Substitutions in a nanobody against a Hymenobacter histidine kinase

The target is a histidine kinase from an unclassified Hymenobacter: MLNPFEFQQARVKQVVFKSRLRSVLYGVRDAEPDLCALPANPLHQWVEQHLRPSYPAAAELPQLDAVLRRQLARGQALLDQYRRGRIEEARAGLTALDADAAEIDGLLQSLEQQGAAA

The starting nanobody and first reference, numbered sequentially rather than by an antibody scheme: EVQLLESGGGLVQPGGSLRLSCAASGRISDDYAMGWFRQAPGKGREFVATIIWSVDVTYYGDSVKGRFTISRDNSKNTAYLQMNSLRAEDTAVYYCAALVVLKDVGPDGSGAQYWGQGTQVTVSS

Here is the predicted structure of the unmutated complex.
């Protein structure tokens, strides 16, 4: 079972993703080619390396898989809009990621609580 | 290379307050978090608090949540740990650490990039 500190590090990976995507859409940093690619996503990597091995039967895993893919697809669409010159439309689209982030946080919290309730 | 210098430790009565500072000697990039870990006599080192340097996002260990507050001052390359409502069990050496935000670090801080020398906090009547 993973401890609360490991779950906090997972939440950090999610926060950093949103921050980096925002920074790209505001011209503060360049987009890495794979910023929204699932295999390169640090939270996805953490799920595969640590979470899935520790919680292989958890009902939250398929839901987490789905929301991560949806978030990254949404993020890629914003990058594509930005690159096509639709800057303000891309920036306005960042708010749609708030629902994805909240869902991810809720799933992580549910898994964390399962470890605490032995 | 970054050097971390802790200050602000000391002796305080239960219920008292202290503020720890951690000044970085070099530039802290947006890829870092700053954190505090502590080690009580005869115990392993444990996580206290962290702040993601690029954003105002903080995390706390369960034993200090609600009593301790981590903050930063980017102009001074300094992180602060405000410790209120101190208890005897908060007695420990407090270490500042710089953590690469996307690199996994153990709950004892194993894997942190840079460490301070530690500052003693003693809570005693």
């Amino acid at each position: 079972m993973l401890n609360p500190f490991e779950f906090q590090q997972a939440r950090v990976k999610q926060v950093v993703f949103k921050s980096r995507l925002r920074s790209v859409l505001y011209g503060v940093r360049d987009a890495e080619p794979d910023l929204c690619a699932l295999p390169a996503n640090p939270l996805h990597q953490w799920v595969e390396q640590h979470l899935r091995p520790s919680y292989p039967a958890a009902a939250e895993l398929p839901q987490l898989d789905a929301v991560l893919r949806r978030q990254l697809a949404r993020g890629q669409a914003l990058l594509d809009q930005y690159r096509r010159g639709r800057i303000e439309e891309a920036r306005a689209g960042l708010t749609a990621l708030d629902a994805d982030a909240a869902e991810i946080d809720g799933l992580l919290q549910s898994l964390e609580q399962q470890g605490a309730a032995a | 290379e970054v050097q971390l210098l802790e200050s602000g430790g000391g002796l305080v009565q239960p219920g008292g307050s202290l503020r720890l500072s951690c000044a970085a000697s070099g530039r802290i990039s947006d890829d870092y978090a700053m954190g505090w870990f502590r080690q009580a006599p005869g115990k392993g080192r444990e996580f206290v608090a962290t702040i993601i340097w690029s954003v105002d996002v903080t995390y706390y260990g369960d034993s200090v949540k609600g009593r301790f507050t981590i903050s930063r001052d980017n102009s001074k390359n300094t992180a602060y740990l405000q410790m209120n409502s101190l208890r005897a069990e908060d007695t420990a050496v407090y270490y500042c650490a710089a953590l690469v935000v996307l690199k996994d670090v153990g709950p004892d801080g194993s894997g942190a990039q840079y460490w301070g020398q530690g500052t003693q906090v003693t809570v005693s009547s």

All structures and effects on binding here are computational predictions, not measurements.

Briefly, what is p.Tyr59His/p.Asp104Ser/p.Pro107Asp predicted to do to binding? It impairs it greatly. In the reference, binder Tyr59 lies against target Gln8 and Val12, and Pro107 against target Phe5. Binder Asp104 forms a salt bridge with target Lys13 and a hydrogen bond with His50. The variant cannot be placed reliably, so which substitution does the damage is unknown.

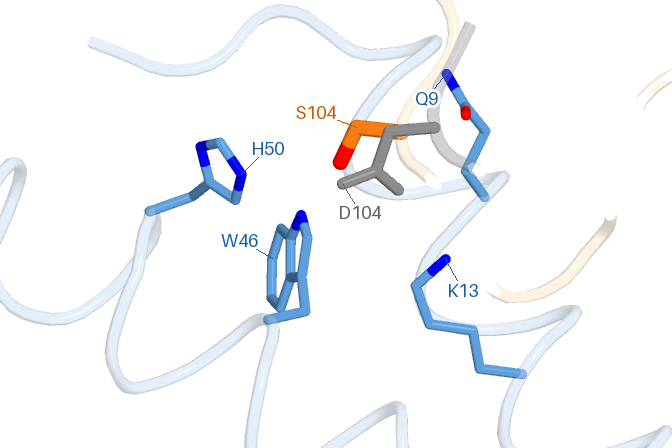
Substitution p.Asp104Ser, old side chain gray and new orange, with target Gln9, Lys13, Trp46 and His50 in blue. Here and below, any dashes link polar atoms that lie close in one sampled model; the text follows the consensus of the predictions, so the two can differ.

Is p.Ile52Trp/p.Tyr59Ile predicted to bind worse than the reference? No, they are comparable, and the reference stays. In CDR2, the larger Trp52 keeps target Val12 and adds Gln9, while Ile59 keeps target Gln8 but gives up Val12. Other contacts shift both ways, so gains may offset losses.

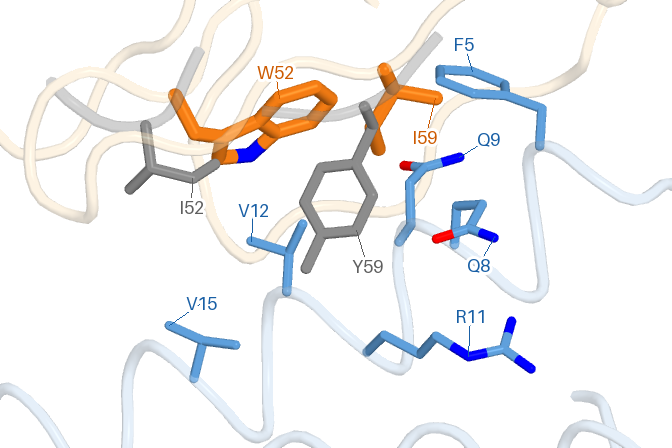
Substitutions p.Ile52Trp/p.Tyr59Ile with target Gln8, Gln9 and Val12.

Which is predicted to bind more strongly, p.Val55Glu/p.Tyr59Gln or the reference? The reference, by far. Binder Val55 only grazes target Val15 and Ser19, while Tyr59 rests on target Gln8 and Val12. No dependable arrangement emerges for the variant. Charged and polar replacements may suit these exposed valines poorly.

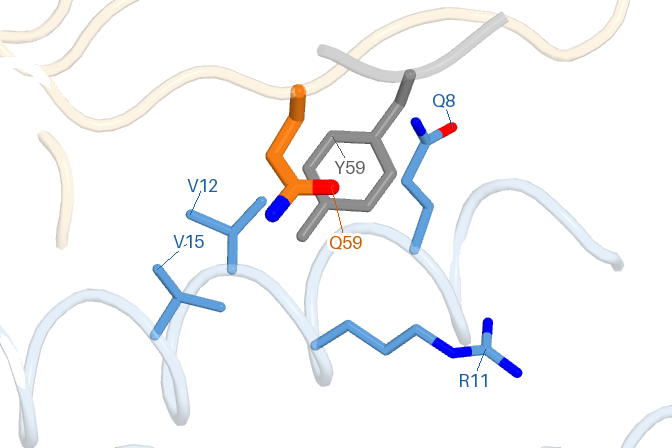
Substitution p.Tyr59Gln with target Gln8, Arg11, Val12 and Val15.

Is p.Tyr59Ser/p.Pro107Met expected to increase affinity? No, a large decrease is expected. Serine removes the ring lying on target Gln8 and Val12, and methionine replaces a rigid proline beside target Phe5. Lost packing and a looser CDR3 are plausible causes, but the variant's position is too uncertain to check.

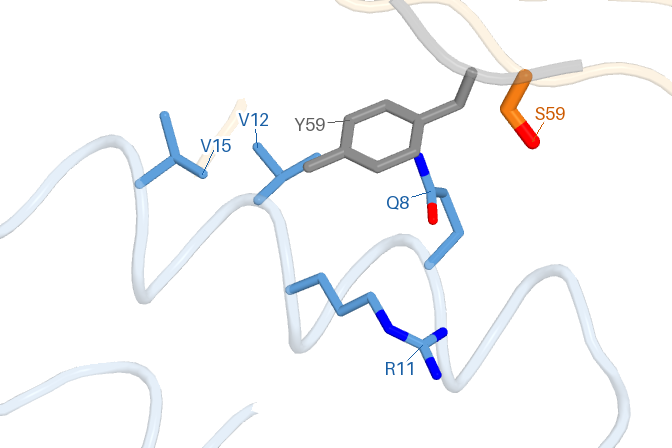
Substitution p.Tyr59Ser with target Gln8, Arg11, Val12 and Val15.

Would p.Asp31Glu/p.Leu102Met/p.Asp104Glu strengthen the grip? No, the modelled grip weakens sharply, leaving no trustworthy complex. In the reference, binder Asp31 and Asp104 pair with target Arg20 and Lys13 respectively, and Leu102 nestles among target Lys13, Val16 and Pro42. Every charge is preserved, which suggests that length or shape matters somewhere among these positions.

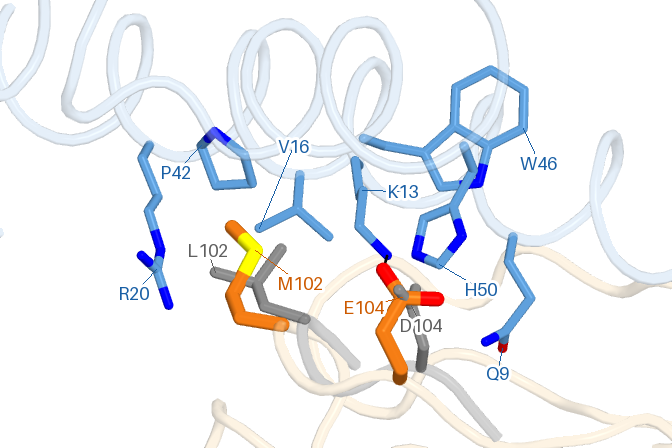
Substitutions p.Leu102Met/p.Asp104Glu with target Lys13, Val16, Pro42 and His50.

Can p.Tyr59His/p.Val105Thr out-bind the reference? No, it is predicted to fall short. Binder His59 retains target Gln8 but loses Val12. Binder Thr105 keeps the backbone hydrogen bond to target Gln9 and gains further bonding there, yet leaves Phe5. The polar gain apparently does not repay the lost hydrophobic packing.

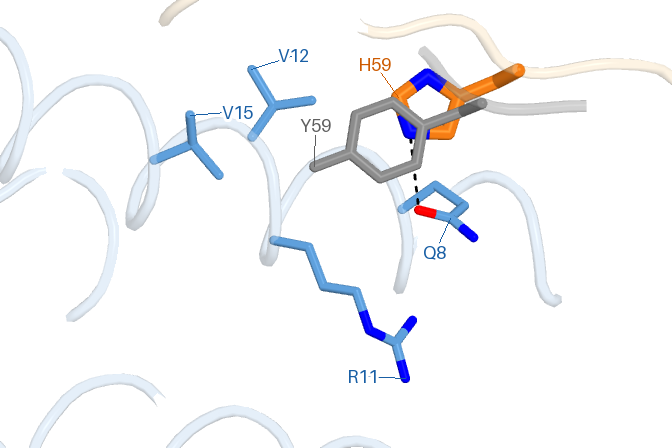
Substitution p.Tyr59His with target Gln8, Arg11, Val12 and Val15.

In short, how does p.Val57Ser/p.Leu102Phe/p.Pro107Gly affect predicted binding? It impairs it severely. Serine and glycine strip away side-chain surface that meets target Val15 and Phe5, while phenylalanine adds bulk where leucine fits against target Lys13, Val16 and Pro42. Without a credible structure, lost packing cannot be told from crowding.

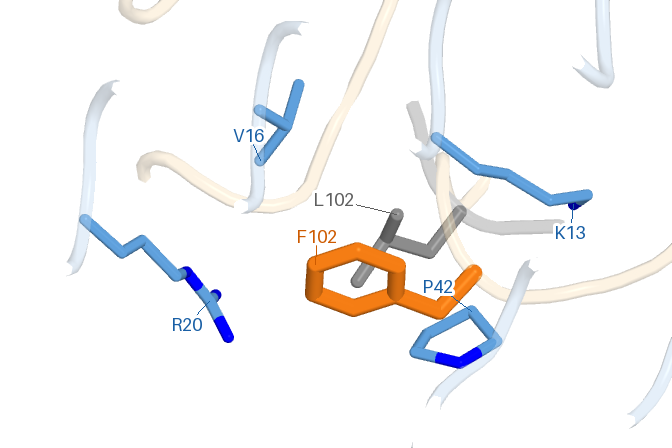
Substitution p.Leu102Phe with target Lys13, Val16, Arg20 and Pro42.

Is p.Leu102Asp/p.Asp104Tyr worse at binding than the reference? No, it is predicted to be better, and becomes the reference. Binder Asp102 leaves target Lys13 and Val16, keeps Pro42 and forms a salt bridge with Arg20. Binder Tyr104 surrenders the bridge to target Lys13, but hydrogen-bonds to Glu6 and lies against Glu6 and His50. The backbone of binder Val101 now bonds to Lys13 instead. Relocating the negative charge within CDR3 may match this surface better, though neither substitution is tested alone.

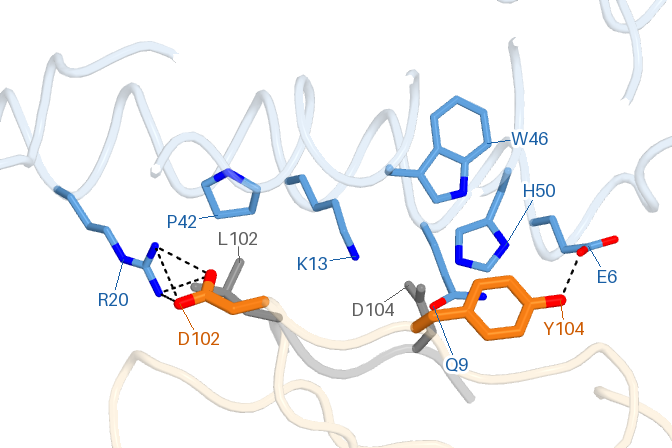
Substitutions p.Leu102Asp/p.Asp104Tyr with target Glu6, Lys13, Arg20, Pro42 and His50.

How does p.Val101Asp/p.Asp102Val rank against the reference? The reference binds far more strongly in the prediction. The variant puts a charge where binder Val101 covers target Val12 and Val16, and removes the acid paired with target Arg20. Either mismatch could explain why no convincing complex forms.

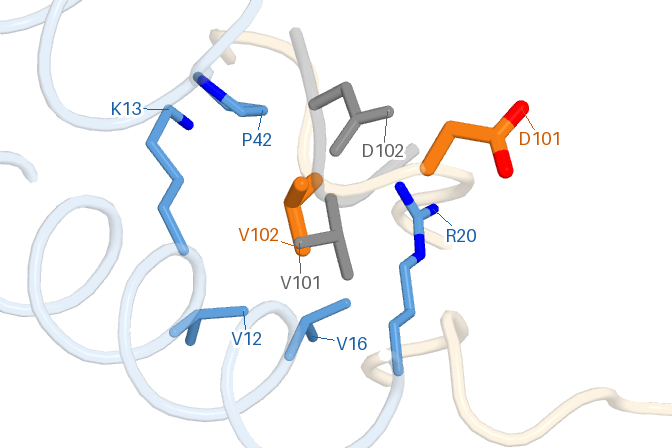
Substitutions p.Val101Asp/p.Asp102Val with target Val12, Val16 and Arg20.

Should p.Ser54His/p.Asp102Tyr raise affinity? No, a decrease is expected. Binder Ser54 only skims target Val16 and Ser19, whereas Asp102 engages target Arg20 and Pro42. Neither replacement holds a lasting contact, so the missing salt bridge seems the likelier cost.

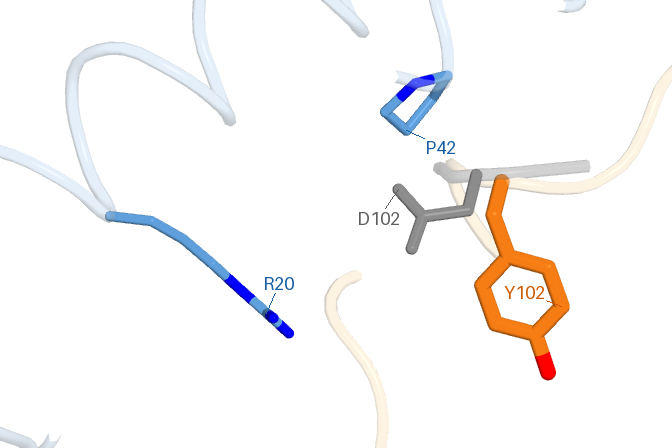
Substitution p.Asp102Tyr with target Arg20 and Pro42.

Would p.Asp102Leu/p.Pro107Glu tighten the hold? No, the computed hold is much weaker. Restored Leu102 meets target Val16 and Pro42 but cannot pair with Arg20, and the backbones of binder Val101 and Lys103 release target Lys13. Binder Glu107 trades proline's packing against target Asn3 and Glu6 for a hydrogen bond to Asn3 and contact with Phe5. Together, the substitutions may unseat CDR3.

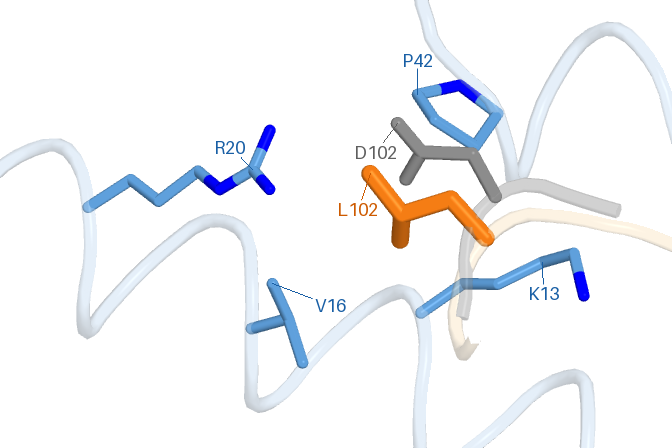
Substitution p.Asp102Leu with target Lys13, Val16, Arg20 and Pro42.

Can p.Ile52Val/p.Gly106Lys out-bind the reference? Yes, it is predicted to, and both substitutions are carried forward. Binder Val52 touches target Val12 as isoleucine does, and Lys106, like glycine, merely brushes target Phe5. These contacts do not explain the gain.

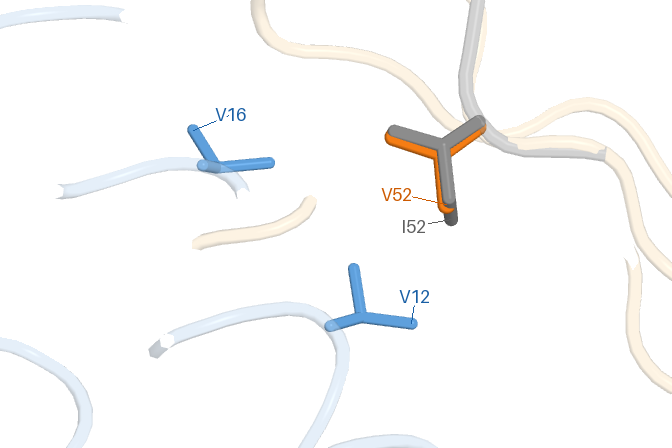
Substitution p.Ile52Val with target Val12 and Val16.

Briefly, what does p.Leu99Arg/p.Val101Phe do to modelled binding? It impairs it. Binder Arg99 loses leucine's contact with target Phe5 and hardly reaches Gln9. Binder Phe101 stays against target Lys13 and Val16 but loses Val12 and the backbone bond to Lys13. Despite some new contacts elsewhere, binder Asp102 also parts from target Arg20, suggesting that the larger residues displace the loop.

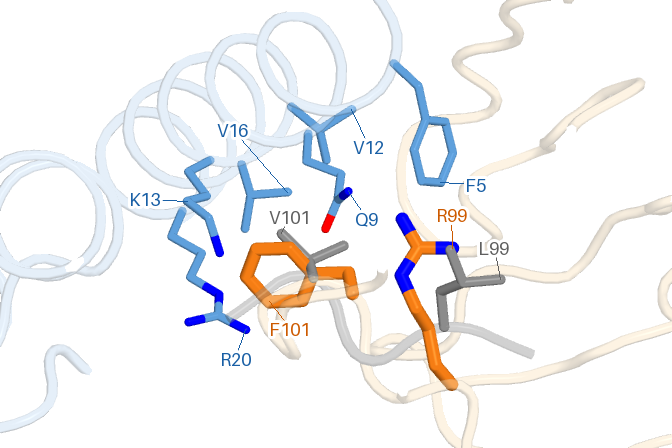
Substitutions p.Leu99Arg/p.Val101Phe with target Phe5, Gln9, Val12, Lys13 and Val16.

Is p.Met34Ile/p.Val100Asn/p.Gln113Glu a worse binder than the reference? No, it is predicted to be better, and takes over as the reference. None of these positions consistently touches the target, before or after. Binder Tyr59 shifts from target Val12 to Phe5, while framework Phe37 and Phe47 lose target Phe5 and Gln8 respectively. The benefit may be indirect, as the contacts offer no clear reason.

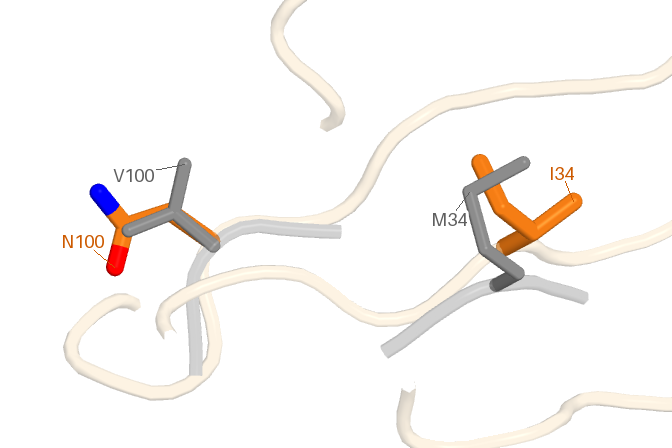
Substitutions p.Met34Ile/p.Val100Asn, with no target residue near enough to draw.

Which ranks higher for predicted binding, p.Val55Lys/p.Thr58Gln or the reference? The reference does. Binder Lys55 meets target Ser19 in place of Val15, and Gln58 loses threonine's faint touch on target Gln8. Giving up a hydrophobic contact between valines may be the cost, although packing also shifts elsewhere.

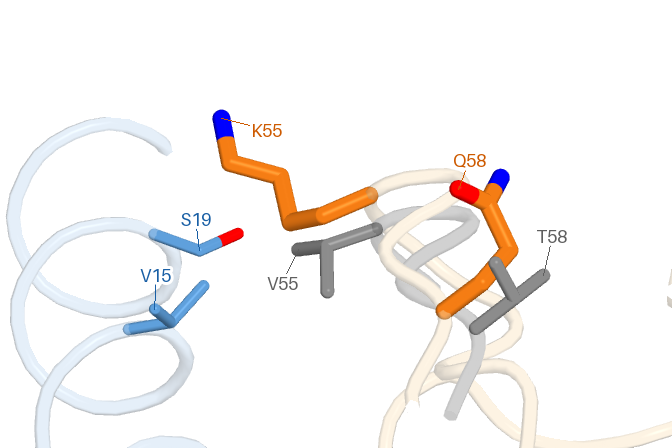
Substitutions p.Val55Lys/p.Thr58Gln with target Val15 and Ser19.

Is p.Thr50Trp/p.Tyr59Phe/p.Tyr104Glu expected to increase affinity? No, a decrease is expected. Binder Trp50 spreads over target Phe5, Gln8, Gln9 and Val12, where threonine scarcely reaches Phe5. However, binder Phe59 loses target Phe5, Glu104 keeps target His50 but loses Glu6, and Pro107 leaves target Asn3 and Glu6. Repulsion from Glu6 may contribute, and broader contact at one position evidently need not improve the whole.

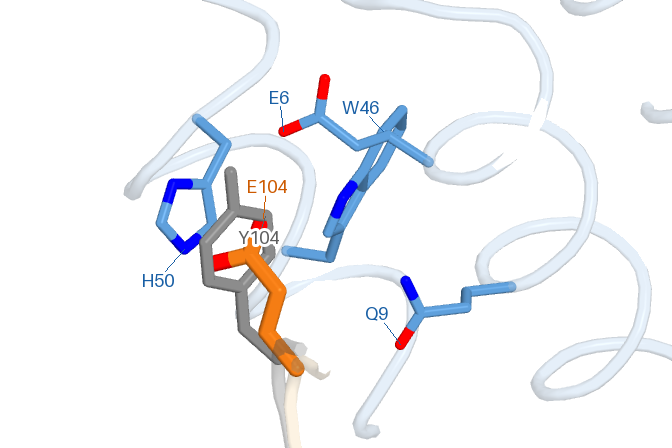
Substitution p.Tyr104Glu with target Glu6, Gln9, Trp46 and His50.

The best design overall carries p.Met34Ile/p.Ile52Val/p.Val100Asn/p.Leu102Asp/p.Asp104Tyr/p.Gly106Lys/p.Gln113Glu. It has a confidently modelled interface and is predicted to bind far better than the start: EVQLLESGGGLVQPGGSLRLSCAASGRISDDYAIGWFRQAPGKGREFVATIVWSVDVTYYGDSVKGRFTISRDNSKNTAYLQMNSLRAEDTAVYYCAALNVDKYVKPDGSGAEYWGQGTQVTVSS

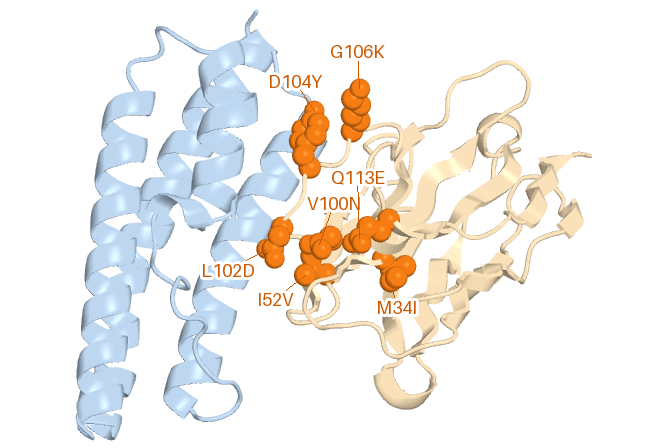
The final complex, target pale blue and binder pale orange, with side chains that differ from the start as orange spheres.

What does this target want from a binder? The predictions favor hydrophobic packing along its helix, flanked by polar contacts. Compact valines at binder positions 52, 55 and 101 cover target Val12, Val15 and Val16, while binder Phe47, Tyr59, Val105 and Pro107 gather around target Phe5. Aspartates at binder positions 31 and 102 pair with target Arg20, a tyrosine at 104 engages target Glu6 and His50, and the backbones at 101 and 103 hold target Lys13.

Since substitutions always come in groups, the cautions are inferences. The predictions disfavor removing Asp102 once it is in place, putting charge or bulk at binder position 101, charge at 55, or polar residues in place of Tyr59 and Val105. Every variant that replaces Pro107 also fares far worse.